# Designing a minibinder for MipA

The target is the MltA-interacting protein MipA from Paracoccaceae.

Target sequence: MYKTSLSGGLFAAFVSIPVISQAQATLGAGLIAVPQFEGSSDYRIMAVPSLSFSNEKISVRTVGPGIEMDLLSSRAVDVGPILRYNFGREDSNIDNAQVSALPDIAAGIEFGGYAQVNFPVGGFKTFLSPRVSAVQGVQGGASGTQFEASLGLLRLQGDWTLGARAATTYADGQYMNTNFGVGAGRASGLAAFNASAGIKDAGLSVFANYKINDRVSLTGVAGYKVLMGDAASSPIVSVAGQKEQMFLSLSVGFNF

Starting binder: DDYYDLYGSVTAERLSDTTYLLTIYDKDGNVLKEVEIELDILLPIGDIYKKIIILGRNVDLYVWYLILGDSSYFHIYLDDGDYEKDLTATAN

Predicted complex (target, then binder):
């Protein structure tokens, strides 16, 4: 049986894991295109590393801008911590003049956990995976708490691993007001806005991994989400940006 | 491939709080194999793998289980190298 990853790992703390044991390991690198901030209509491209490591008891992997650990040996249930980087919103990385005039949100660290169940729904090659997670800002400019619920579908087919996941995120008032609130400000021209707790977004992502050979694989990830509620109503999004948010990554991995 | 599809159904019988007997039948209802499994985790969801022999064939047996109240649900997957068979069973 195998452990399943439904997201392409991007933007993690750099960790070099030597190939020295009975464990499975992957190191990789790729490019990601993401919005410059939540709600941006401007995008940026970055080079990012990826990694995964597993043995019979635990696994660790990059997931988006973070890492996750699975603390259970079961293939039916995945439970563990999340450590995630939040890029903040700093004017040096923002093309939009109105948003760059807002107070900066420094980059920071988010910490939390997740639980996922994997249901076989077709010859143990197709799995349906409901998941819940929560992360909270604990360092730097990251603040507030986000809760995500999602449903994933994964298919193993020859050298391909294919996945799709539908997700929605709820954020508390601290998160919402930090990221979508607008204070009275001379420079931005954006109307003052107080963002309340609520559903922040909903979206769909897809993932494909192709094993070229026993050593090398390719991974593509694409996602689309729509900001909702007070996130969408914020002038940061409704005036200076857009509610439709996309991301795309392409990476190469080397398996040990 | 003209591999004959042998497997018809499976039943599950609870033997104890953590052990169950799976009985695998052919399409005519004859017993092919009885397999005892032990659930080794307290979570209500888990999986088990066993390699078994049915009529001289090596068969990979994958068992996914879910315990909900008084009922236990099993999704059983058999793979003998040529064919895959997906079966379900419930025990109380």
């Amino acid at each position: 049986m195998y452990k399943t990853s439904l997201s392409g790992g991007l933007f993690a703390a750099f960790v070099s894991i030597p190939v020295i044991s009975q464990a499975q390991a992957t190191l990789g690198a790729g490019l990601i295109a993401v919005p410059q901030f939540e709600g941006s209509s401007d995008y940026r491209i970055m080079a990012v590393p990826s990694l995964s490591f597993s043995n019979e008891k635990i696994s660790v992997r990059t997931v988006g801008p973070g890492i996750e650990m699975d603390l259970l040996s079961s293939r039916a249930v995945d439970v563990g911590p999340i450590l995630r980087y939040n890029f903040g919103r700093e004017d040096s990385n923002i093309d939009n003049a109105q948003v760059s005039a807002l107070p900066d949100i420094a980059a920071g660290i988010e910490f939390g956990g997740y639980a996922q169940v994997n249901f076989p729904v077709g010859g143990f090659k197709t799995f349906l995976s409901p998941r819940v997670s929560a992360v909270q800002g604990v360092q730097g400019g990251a603040s507030g708490t986000q809760f995500e619920a999602s449903l994933g579908l994964l298919r193993l087919q020859g050298d391909w691993t294919l996945g799709a996941r539908a997700a929605t995120t709820y954020a508390d008032g601290q998160y919402m007001n930090t990221n979508f609130g607008v204070g009275a400000g001379r420079a931005s021209g954006l109307a003052a806005f107080n963002a309340s707790a609520g559903i922040k977004d909903a979206g769909l992502s897809v993932f494909a991994n192709y094993k070229i050979n026993d050593r090398v694989s390719l991974t593509g990830v694409a996602g689309y989400k729509v900001l909702m509620g007070d996130a969408a109503s914020s002038p940061i999004v409704s005036v200076a940006g857009q509610k439709e948010q996309m991301f795309l990554s392409l990476s190469v991995g080397f398996n040990f | 491939d003209d591999y004959y599809d042998l497997y018809g159904s499976v039943t599950a019988e609870r033997l104890s709080d953590t052990t169950y007997l799976l009985t695998i039948y052919d399409k005519d209802g004859n017993v092919l194999k009885e397999v005892e499994i032990e659930l080794d985790i307290l979570l209500p969801i888990g999986d088990i793998y066993k390699k078994i022999i049915i009529l001289g064939r090596n068969v990979d047996l994958y068992v996914w289980y879910l315990i909900l109240g008084d009922s236990s649900y099993f999704h059983i997957y058999l793979d003998d190298g040529d064919y895959e068979k997906d079966l379900t069973a419930t025990a109380n």

All structures and binding outcomes here are computed predictions, with no affinity measurements behind them.

## p.Asp47Glu/p.Tyr62Asn

Binder Asp47 hydrogen-bonds to target Ser74 and the backbone of Arg75 and Ala76, while binder Tyr62 rests against target Phe124. What follows from lengthening the acid and replacing the ring with an amide?

Predicted affinity is lower, so the starting design remains the current lead. The variant has no reliable docking position. Glutamate may overreach its hydrogen-bond partners, and asparagine offers Phe124 little nonpolar surface.

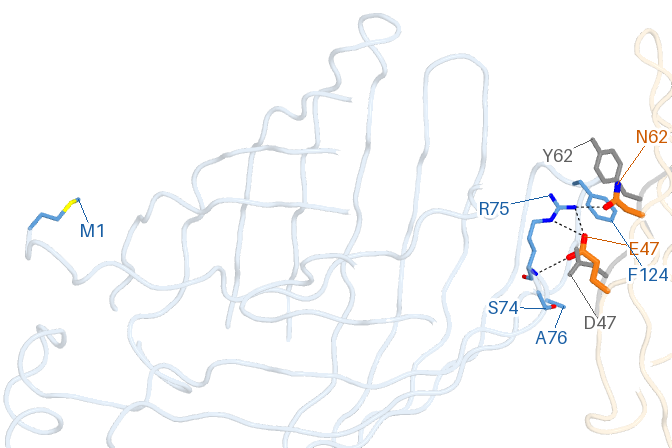
The p.Asp47Glu/p.Tyr62Asn swaps, with old side chains gray, new ones orange, and target residues including Ser74, Arg75, Ala76 and Phe124 blue. Throughout, dashed lines are the polar contacts of just the one model drawn; the discussion ignores those that don't recur across predictions.

## p.Trp64Val/p.His75Phe

On binder strand 5, Trp64 hydrogen-bonds to the target's Asn118 backbone and touches Phe119, Pro120 and Phe124. Binder His75, one strand over, shares the last two. How do valine and phenylalanine compare?

They are predicted to destabilize the complex greatly, and no dependable pose emerges. Valine lacks tryptophan's broad ring and side-chain NH, a plausible cause, though phenylalanine may contribute.

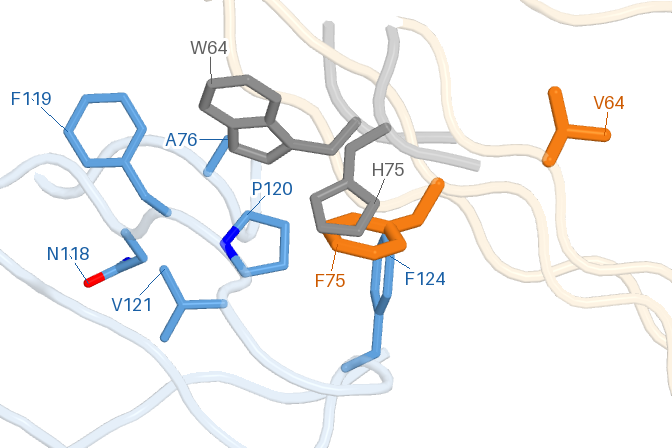
The p.Trp64Val/p.His75Phe variant laid onto the earlier pose, near target Asn118, Phe119, Pro120 and Phe124.

## p.Gly46Asp/p.Asp47Asn/p.Tyr62Arg

Binder Gly46 grazes target Ser74 and Ala76, Asp47 bonds to that same loop, and Tyr62 meets target Phe124. What does rearranging charge across these positions do?

It lowers predicted affinity and leaves the binder's placement uncertain. Neutralizing position 47 may weaken its hydrogen bonds, and arginine may suit Phe124 less well, but the swaps cannot be separated.

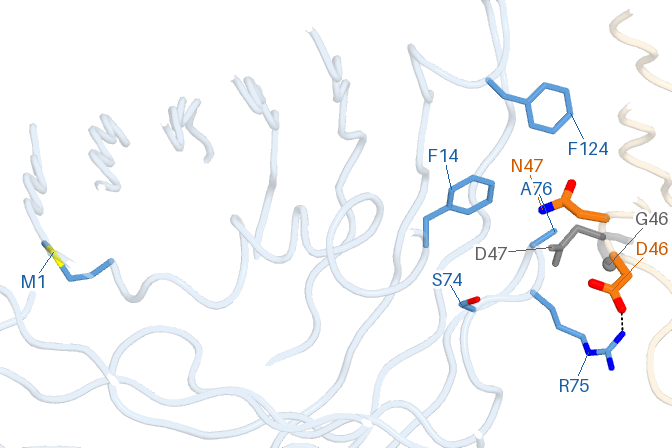
The p.Gly46Asp and p.Asp47Asn swaps near target Ser74, Arg75, Ala76 and Phe124.

## p.Leu43Tyr/p.Asp86Glu

Leu43, in a binder loop, contacts target Val77, and Asp86, on binder strand 7, hydrogen-bonds to the target's Gly123 backbone. How does the design respond to larger side chains at both?

Predicted affinity is lower, with no trustworthy pose. Tyrosine could crowd Val77, or glutamate's extra carbon could misplace the acid.

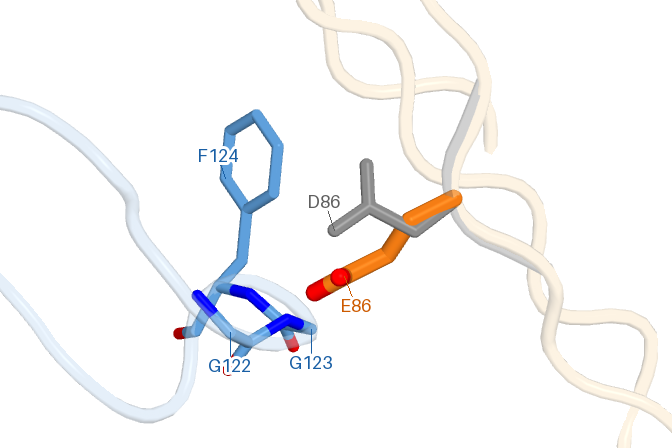
The p.Asp86Glu swap laid onto the earlier pose, beside target Gly122, Gly123 and Phe124.

## p.Tyr4Ser/p.Leu55Ala/p.His75Asn

Binder loop residues Tyr4 and Leu55 have no lasting target contact, whereas His75 lies against target Pro120 and Phe124. What happens when all three shrink?

The swaps are predicted to stabilize the complex, making this variant the current lead. Asn75 keeps histidine's partners, while Ser4 and Ala55 stay off the interface. Binder Trp64 gains contact with target Ala76, and Asp86 settles against target Gly123. A smaller residue at 75 may let its neighbors sit closer, though the loop swaps could also matter.

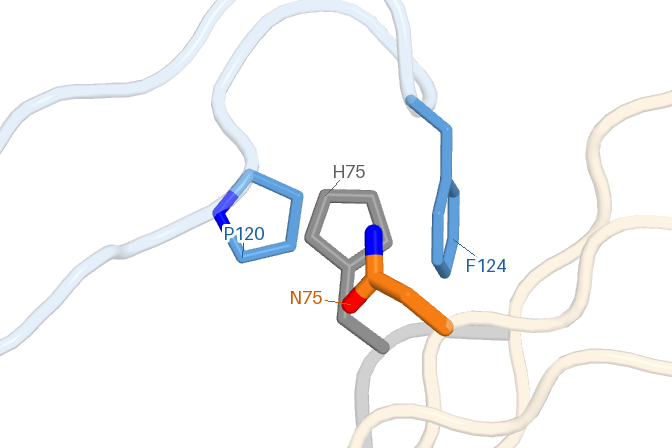
The p.His75Asn swap beside target Pro120 and Phe124.

## p.Gly46Leu/p.Asp47Leu/p.Tyr77Val

Binder Gly46 skims target Ala76, Asp47 bonds to the target's Ser74–Ala76 loop, and Tyr77 leans on target Phe124. What is the effect of making all three aliphatic?

Predicted affinity is much lower, and the binder cannot be placed reliably. Leucine's side chain cannot form Asp47's hydrogen bonds, a likely cost, and added bulk at 46 or the missing ring at 77 may compound it.

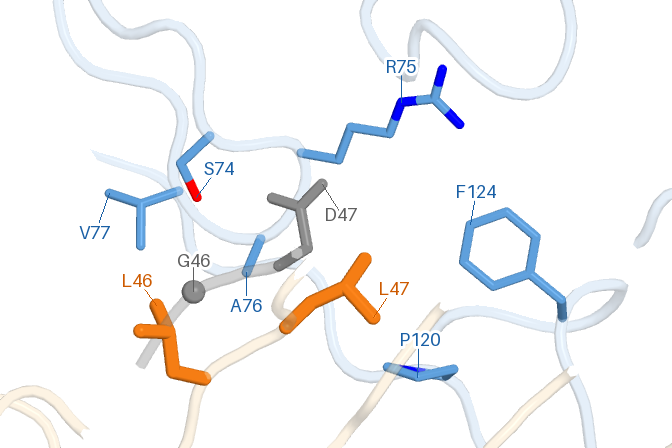
The p.Gly46Leu and p.Asp47Leu swaps near target Ser74, Arg75 and Ala76.

## p.Tyr77Val/p.Asp86Ser

In the current lead, binder Tyr77 touches target Phe124, while Asp86 lies against target Gly123 and hydrogen-bonds to the Phe124 backbone. How do smaller residues fare here?

This pair is predicted to destabilize the complex. Binder Val77 still reaches Phe124, but Ser86 only brushes Gly123 and the hydrogen bond disappears. Binder Trp64 picks up target Arg75 but loses Phe119, and binder Asn75 loses Phe124. The shorter side chains probably hold this target loop more loosely.

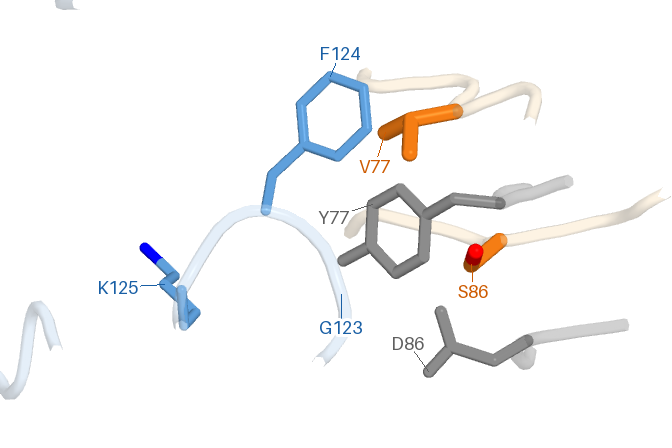
The p.Tyr77Val/p.Asp86Ser swaps near target Gly123, Phe124 and Lys125.

## p.Leu43Lys/p.Ile45Leu

Binder Leu43 touches target Val77, and Ile45, on strand 4, nestles against target Ala76, Val117 and Phe119. What comes of a charge at one and an isomer at the other?

The result is far lower predicted affinity, without a credible pose. Lysine brings charge to a nonpolar contact, and leucine lacks the β-branching that suits a strand; either could be responsible.

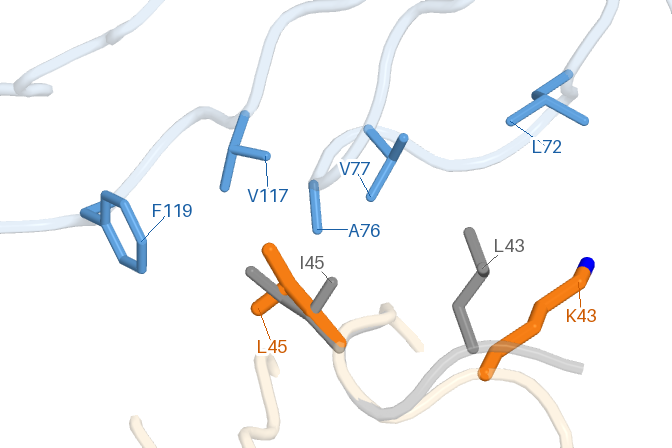
The p.Leu43Lys/p.Ile45Leu variant laid onto the earlier pose, near target Ala76, Val77, Val117 and Phe119.

## p.Asp47Ser/p.Trp64Tyr

Binder Asp47 bonds to the target's Ser74–Ala76 loop, and Trp64 bonds to the Asn118 backbone while covering Ala76, Phe119 and Pro120. How do two hydroxyl-bearing replacements perform?

They are predicted to destabilize the complex severely, leaving the docking unresolved. Both can hydrogen-bond, but serine is shorter and uncharged, and tyrosine's donor sits differently on a smaller ring, so the original geometry is probably lost.

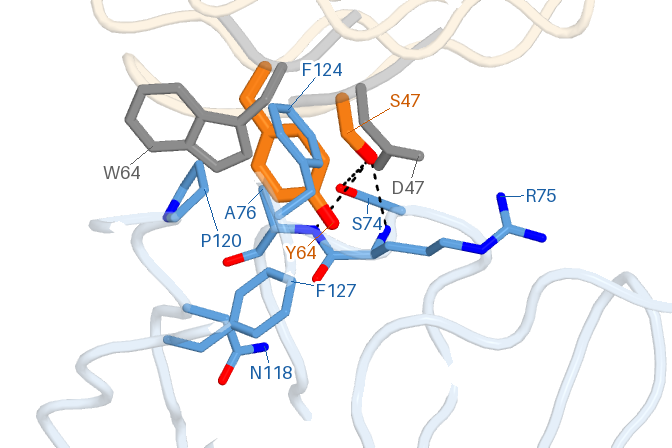
The p.Asp47Ser/p.Trp64Tyr swaps near target Ser74, Arg75, Asn118 and Pro120.

## p.Trp64Gln/p.Asp86Phe

Binder Trp64 and Asp86 bond to the target backbone at Asn118 and Phe124, respectively, and Trp64 also covers nonpolar residues. What if the aromatic position turns polar and the acidic one aromatic?

Predicted affinity is sharply lower, and no convincing pose is found. Glutamine keeps an NH donor but presumably cannot cover Phe119 and Pro120 as a ring does, while phenylalanine cannot supply the acid's hydrogen bond.

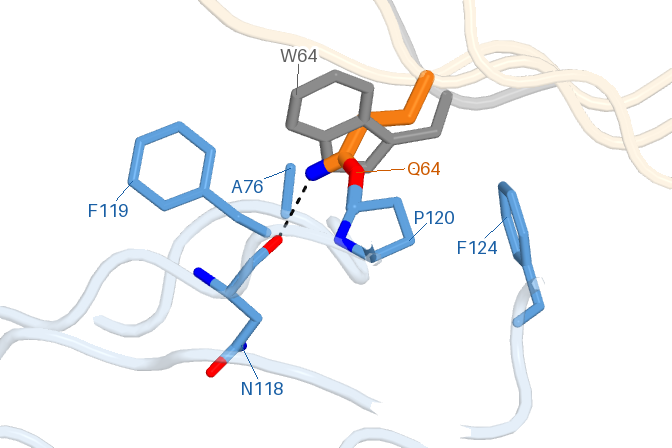
The p.Trp64Gln swap near target Asn118, Phe119, Pro120 and Phe124.

## p.Leu43Phe/p.Ile45Leu/p.Asp47Asn

Binder Leu43 and Ile45 cover the nonpolar patch around target Val77 and Val117, and Asp47 bonds to the adjoining target loop. Where do three fairly conservative swaps leave the design?

They leave it with much lower predicted affinity and an uncertain placement. Leu45 and Asn47 have each appeared in another variant that lost ground, suggesting that precise shape and charge matter, although neither is tested alone.

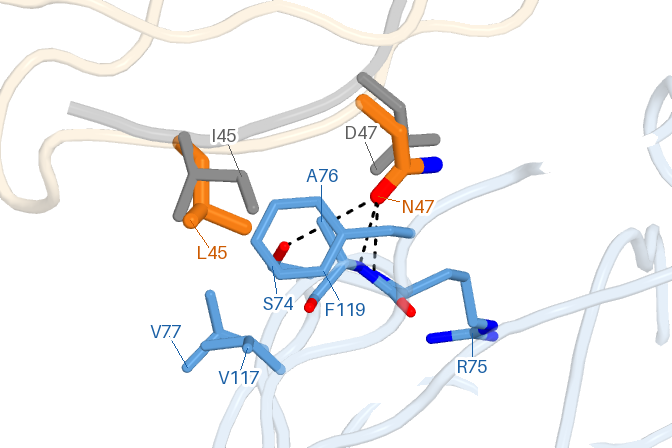
The p.Ile45Leu and p.Asp47Asn swaps near target Ser74, Arg75, Val77 and Val117.

## p.Leu43Gly/p.Asp47Tyr/p.Ile76Arg

Binder Leu43 meets target Val77, Asp47 bonds to the target's Ser74–Ala76 loop, and Ile76, on strand 6, makes glancing contact with target Phe124. What do glycine, tyrosine and arginine bring?

Together they are predicted to destabilize the complex greatly, with no reliable arrangement of the chains. Glycine removes a nonpolar side chain, tyrosine may be too bulky for the acid's site, and arginine could disturb the binder's own packing.

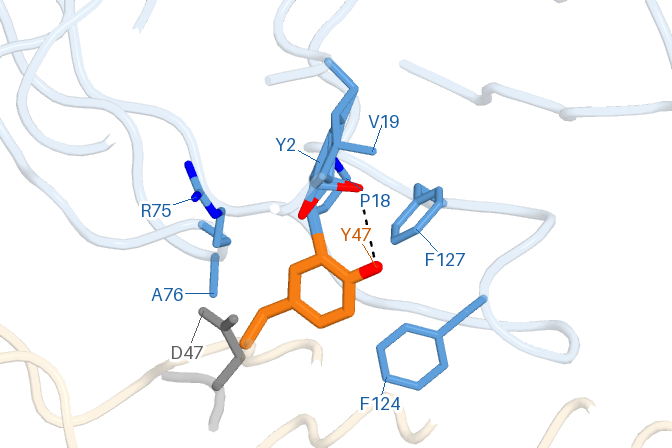
The p.Asp47Tyr swap near target Arg75, Ala76 and Phe124.

## p.Ile45Val/p.Asp60Glu

Binder Ile45 contacts target Ala76, Val117 and Phe119, while Asp60, on strand 5, has no regular target partner. What happens when the first loses a carbon and the second gains one?

Predicted affinity is higher, and this variant becomes the current lead. Val45 keeps only Val117, Glu60 lightly touches target Ile20, and binder Asp47 loses its bond to the Ala76 backbone. These contacts do not explain the gain, though valine's retained β-branching may be why it is tolerated.

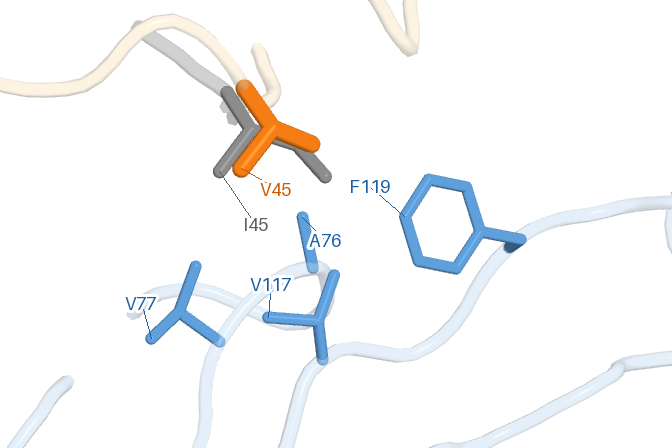
The p.Ile45Val swap near target Ala76, Val77, Val117 and Phe119.

## p.Asn58Asp/p.Leu61Phe

Neither Asn58 nor Leu61, both on binder strand 5, holds a persistent contact with the target. What effect, if any, do an acid and a ring have there?

They are predicted to stabilize the complex, and both carry forward in the current lead. The new residues also stay off the target, but binder Asp47 regains its hydrogen bond to the Ala76 backbone. The benefit is probably indirect, perhaps through a subtle adjustment of the binder's sheet.

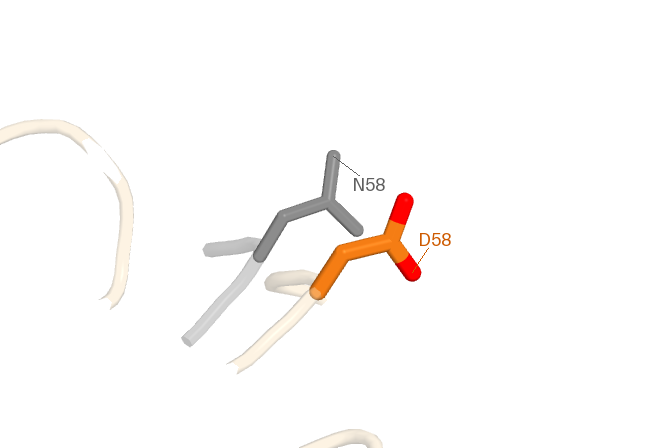
The p.Asn58Asp swap, with no target residue near enough to be drawn.

## p.Tyr77Met/p.Glu84Asp

Binder Tyr77 now spans target Ile17, Pro18 and Phe124, and Glu84, on strand 7, just reaches target Lys125. How do a flexible nonpolar chain and a shorter acid compare?

Predicted affinity is far lower. Met77 retains Phe124 but loses Ile17 and Pro18, Asp84 still grazes Lys125, and binder Asp86 loses its bond to the Phe124 backbone. The tyrosine ring probably bridges these target loops better than methionine can, although the swap at 84 may share the blame.

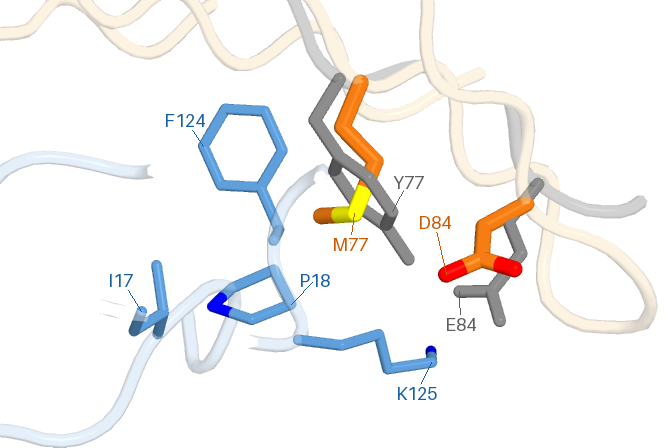
The p.Tyr77Met/p.Glu84Asp swaps near target Ile17, Pro18, Phe124 and Lys125.

## p.Val45Asp/p.Asp86Arg

Binder Val45 sits against target Val117, and Asp86 touches target Gly123 while bonding to the Phe124 backbone. What results from adding a charge at one and reversing it at the other?

The variant is predicted to destabilize the complex greatly, and its pose is unreliable. Burying aspartate against valine is likely costly, and arginine's long, donor-rich side chain is unlikely to reproduce the acid's bond.

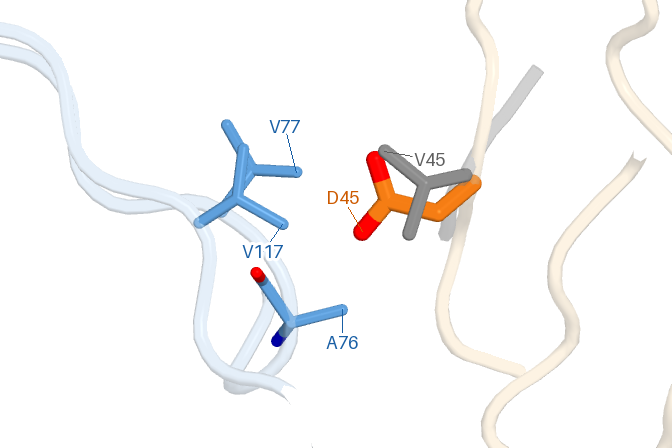
The p.Val45Asp swap laid onto the earlier pose, near target Ala76, Val77 and Val117.

## p.Glu60Ile/p.Tyr62Trp/p.Ile76Asp

In the current lead, binder Glu60 has no stable target contact, Tyr62 touches target Arg75 and Phe124, and Ile76 brushes Phe124. How does the design take isoleucine, tryptophan and aspartate at these sites?

Predicted affinity is much lower, with no dependable docking, so the current lead stands. Tryptophan may crowd the space by Arg75 and Phe124, or replacing a nonpolar strand residue with aspartate may unsettle the binder's fold.

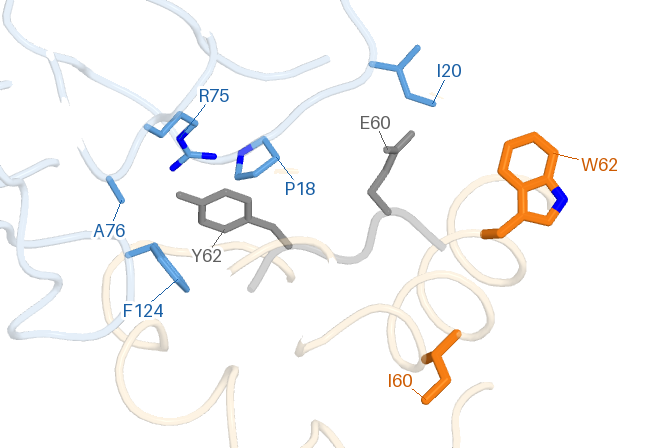
The p.Glu60Ile and p.Tyr62Trp swaps laid onto the earlier pose, near target Ile20, Arg75 and Phe124.

## The resulting design

The best design carries p.Tyr4Ser/p.Ile45Val/p.Leu55Ala/p.Asn58Asp/p.Asp60Glu/p.Leu61Phe/p.His75Asn. Its predicted affinity is far higher than the starting binder's, and its interface is modelled with confidence.

Final binder: DDYSDLYGSVTAERLSDTTYLLTIYDKDGNVLKEVEIELDILLPVGDIYKKIIIAGRDVEFYVWYLILGDSSYFNIYLDDGDYEKDLTATAN

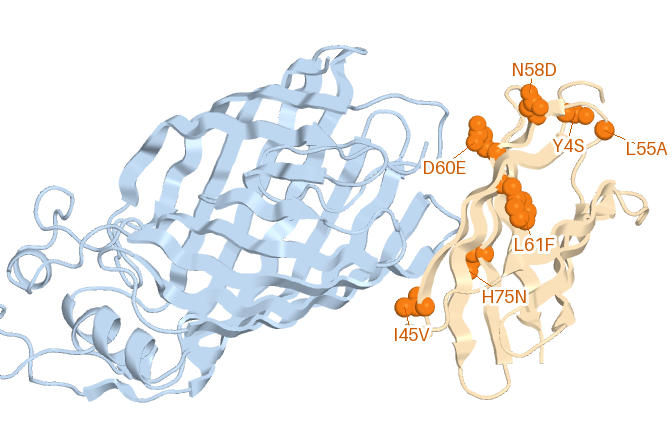
The whole final complex, with the target pale blue, the binder pale orange, and side chains that differ from the start as orange spheres.

## What MipA wants from a binder

The predictions favor short acids at binder positions 47 and 86. Asp47 bonds to target Ser74 and the Arg75 and Ala76 backbone, and Asp86 to the Phe124 backbone.

They also favor aromatic rings around target Phe124. Binder Trp64 covers it along with Ala76, Phe119 and Pro120 while bonding to the Asn118 backbone. Binder Tyr62 links it to Arg75, and Tyr77 to Ile17 and Pro18. A compact asparagine at binder position 75 suffices against Pro120 and Phe124.

Target Val77 and Val117 appear to suit modest aliphatic partners: leucine at binder position 43 and β-branched valine or isoleucine at 45.

The predictions disfavor charge at that nonpolar patch and replacement of either aspartate, the tryptophan or those tyrosines, even by similar residues. Every swap is tested in combination, so these preferences are inferences. The predicted gains come from variants that keep those residues while trimming position 45 or 75 or changing residues with little or no target contact.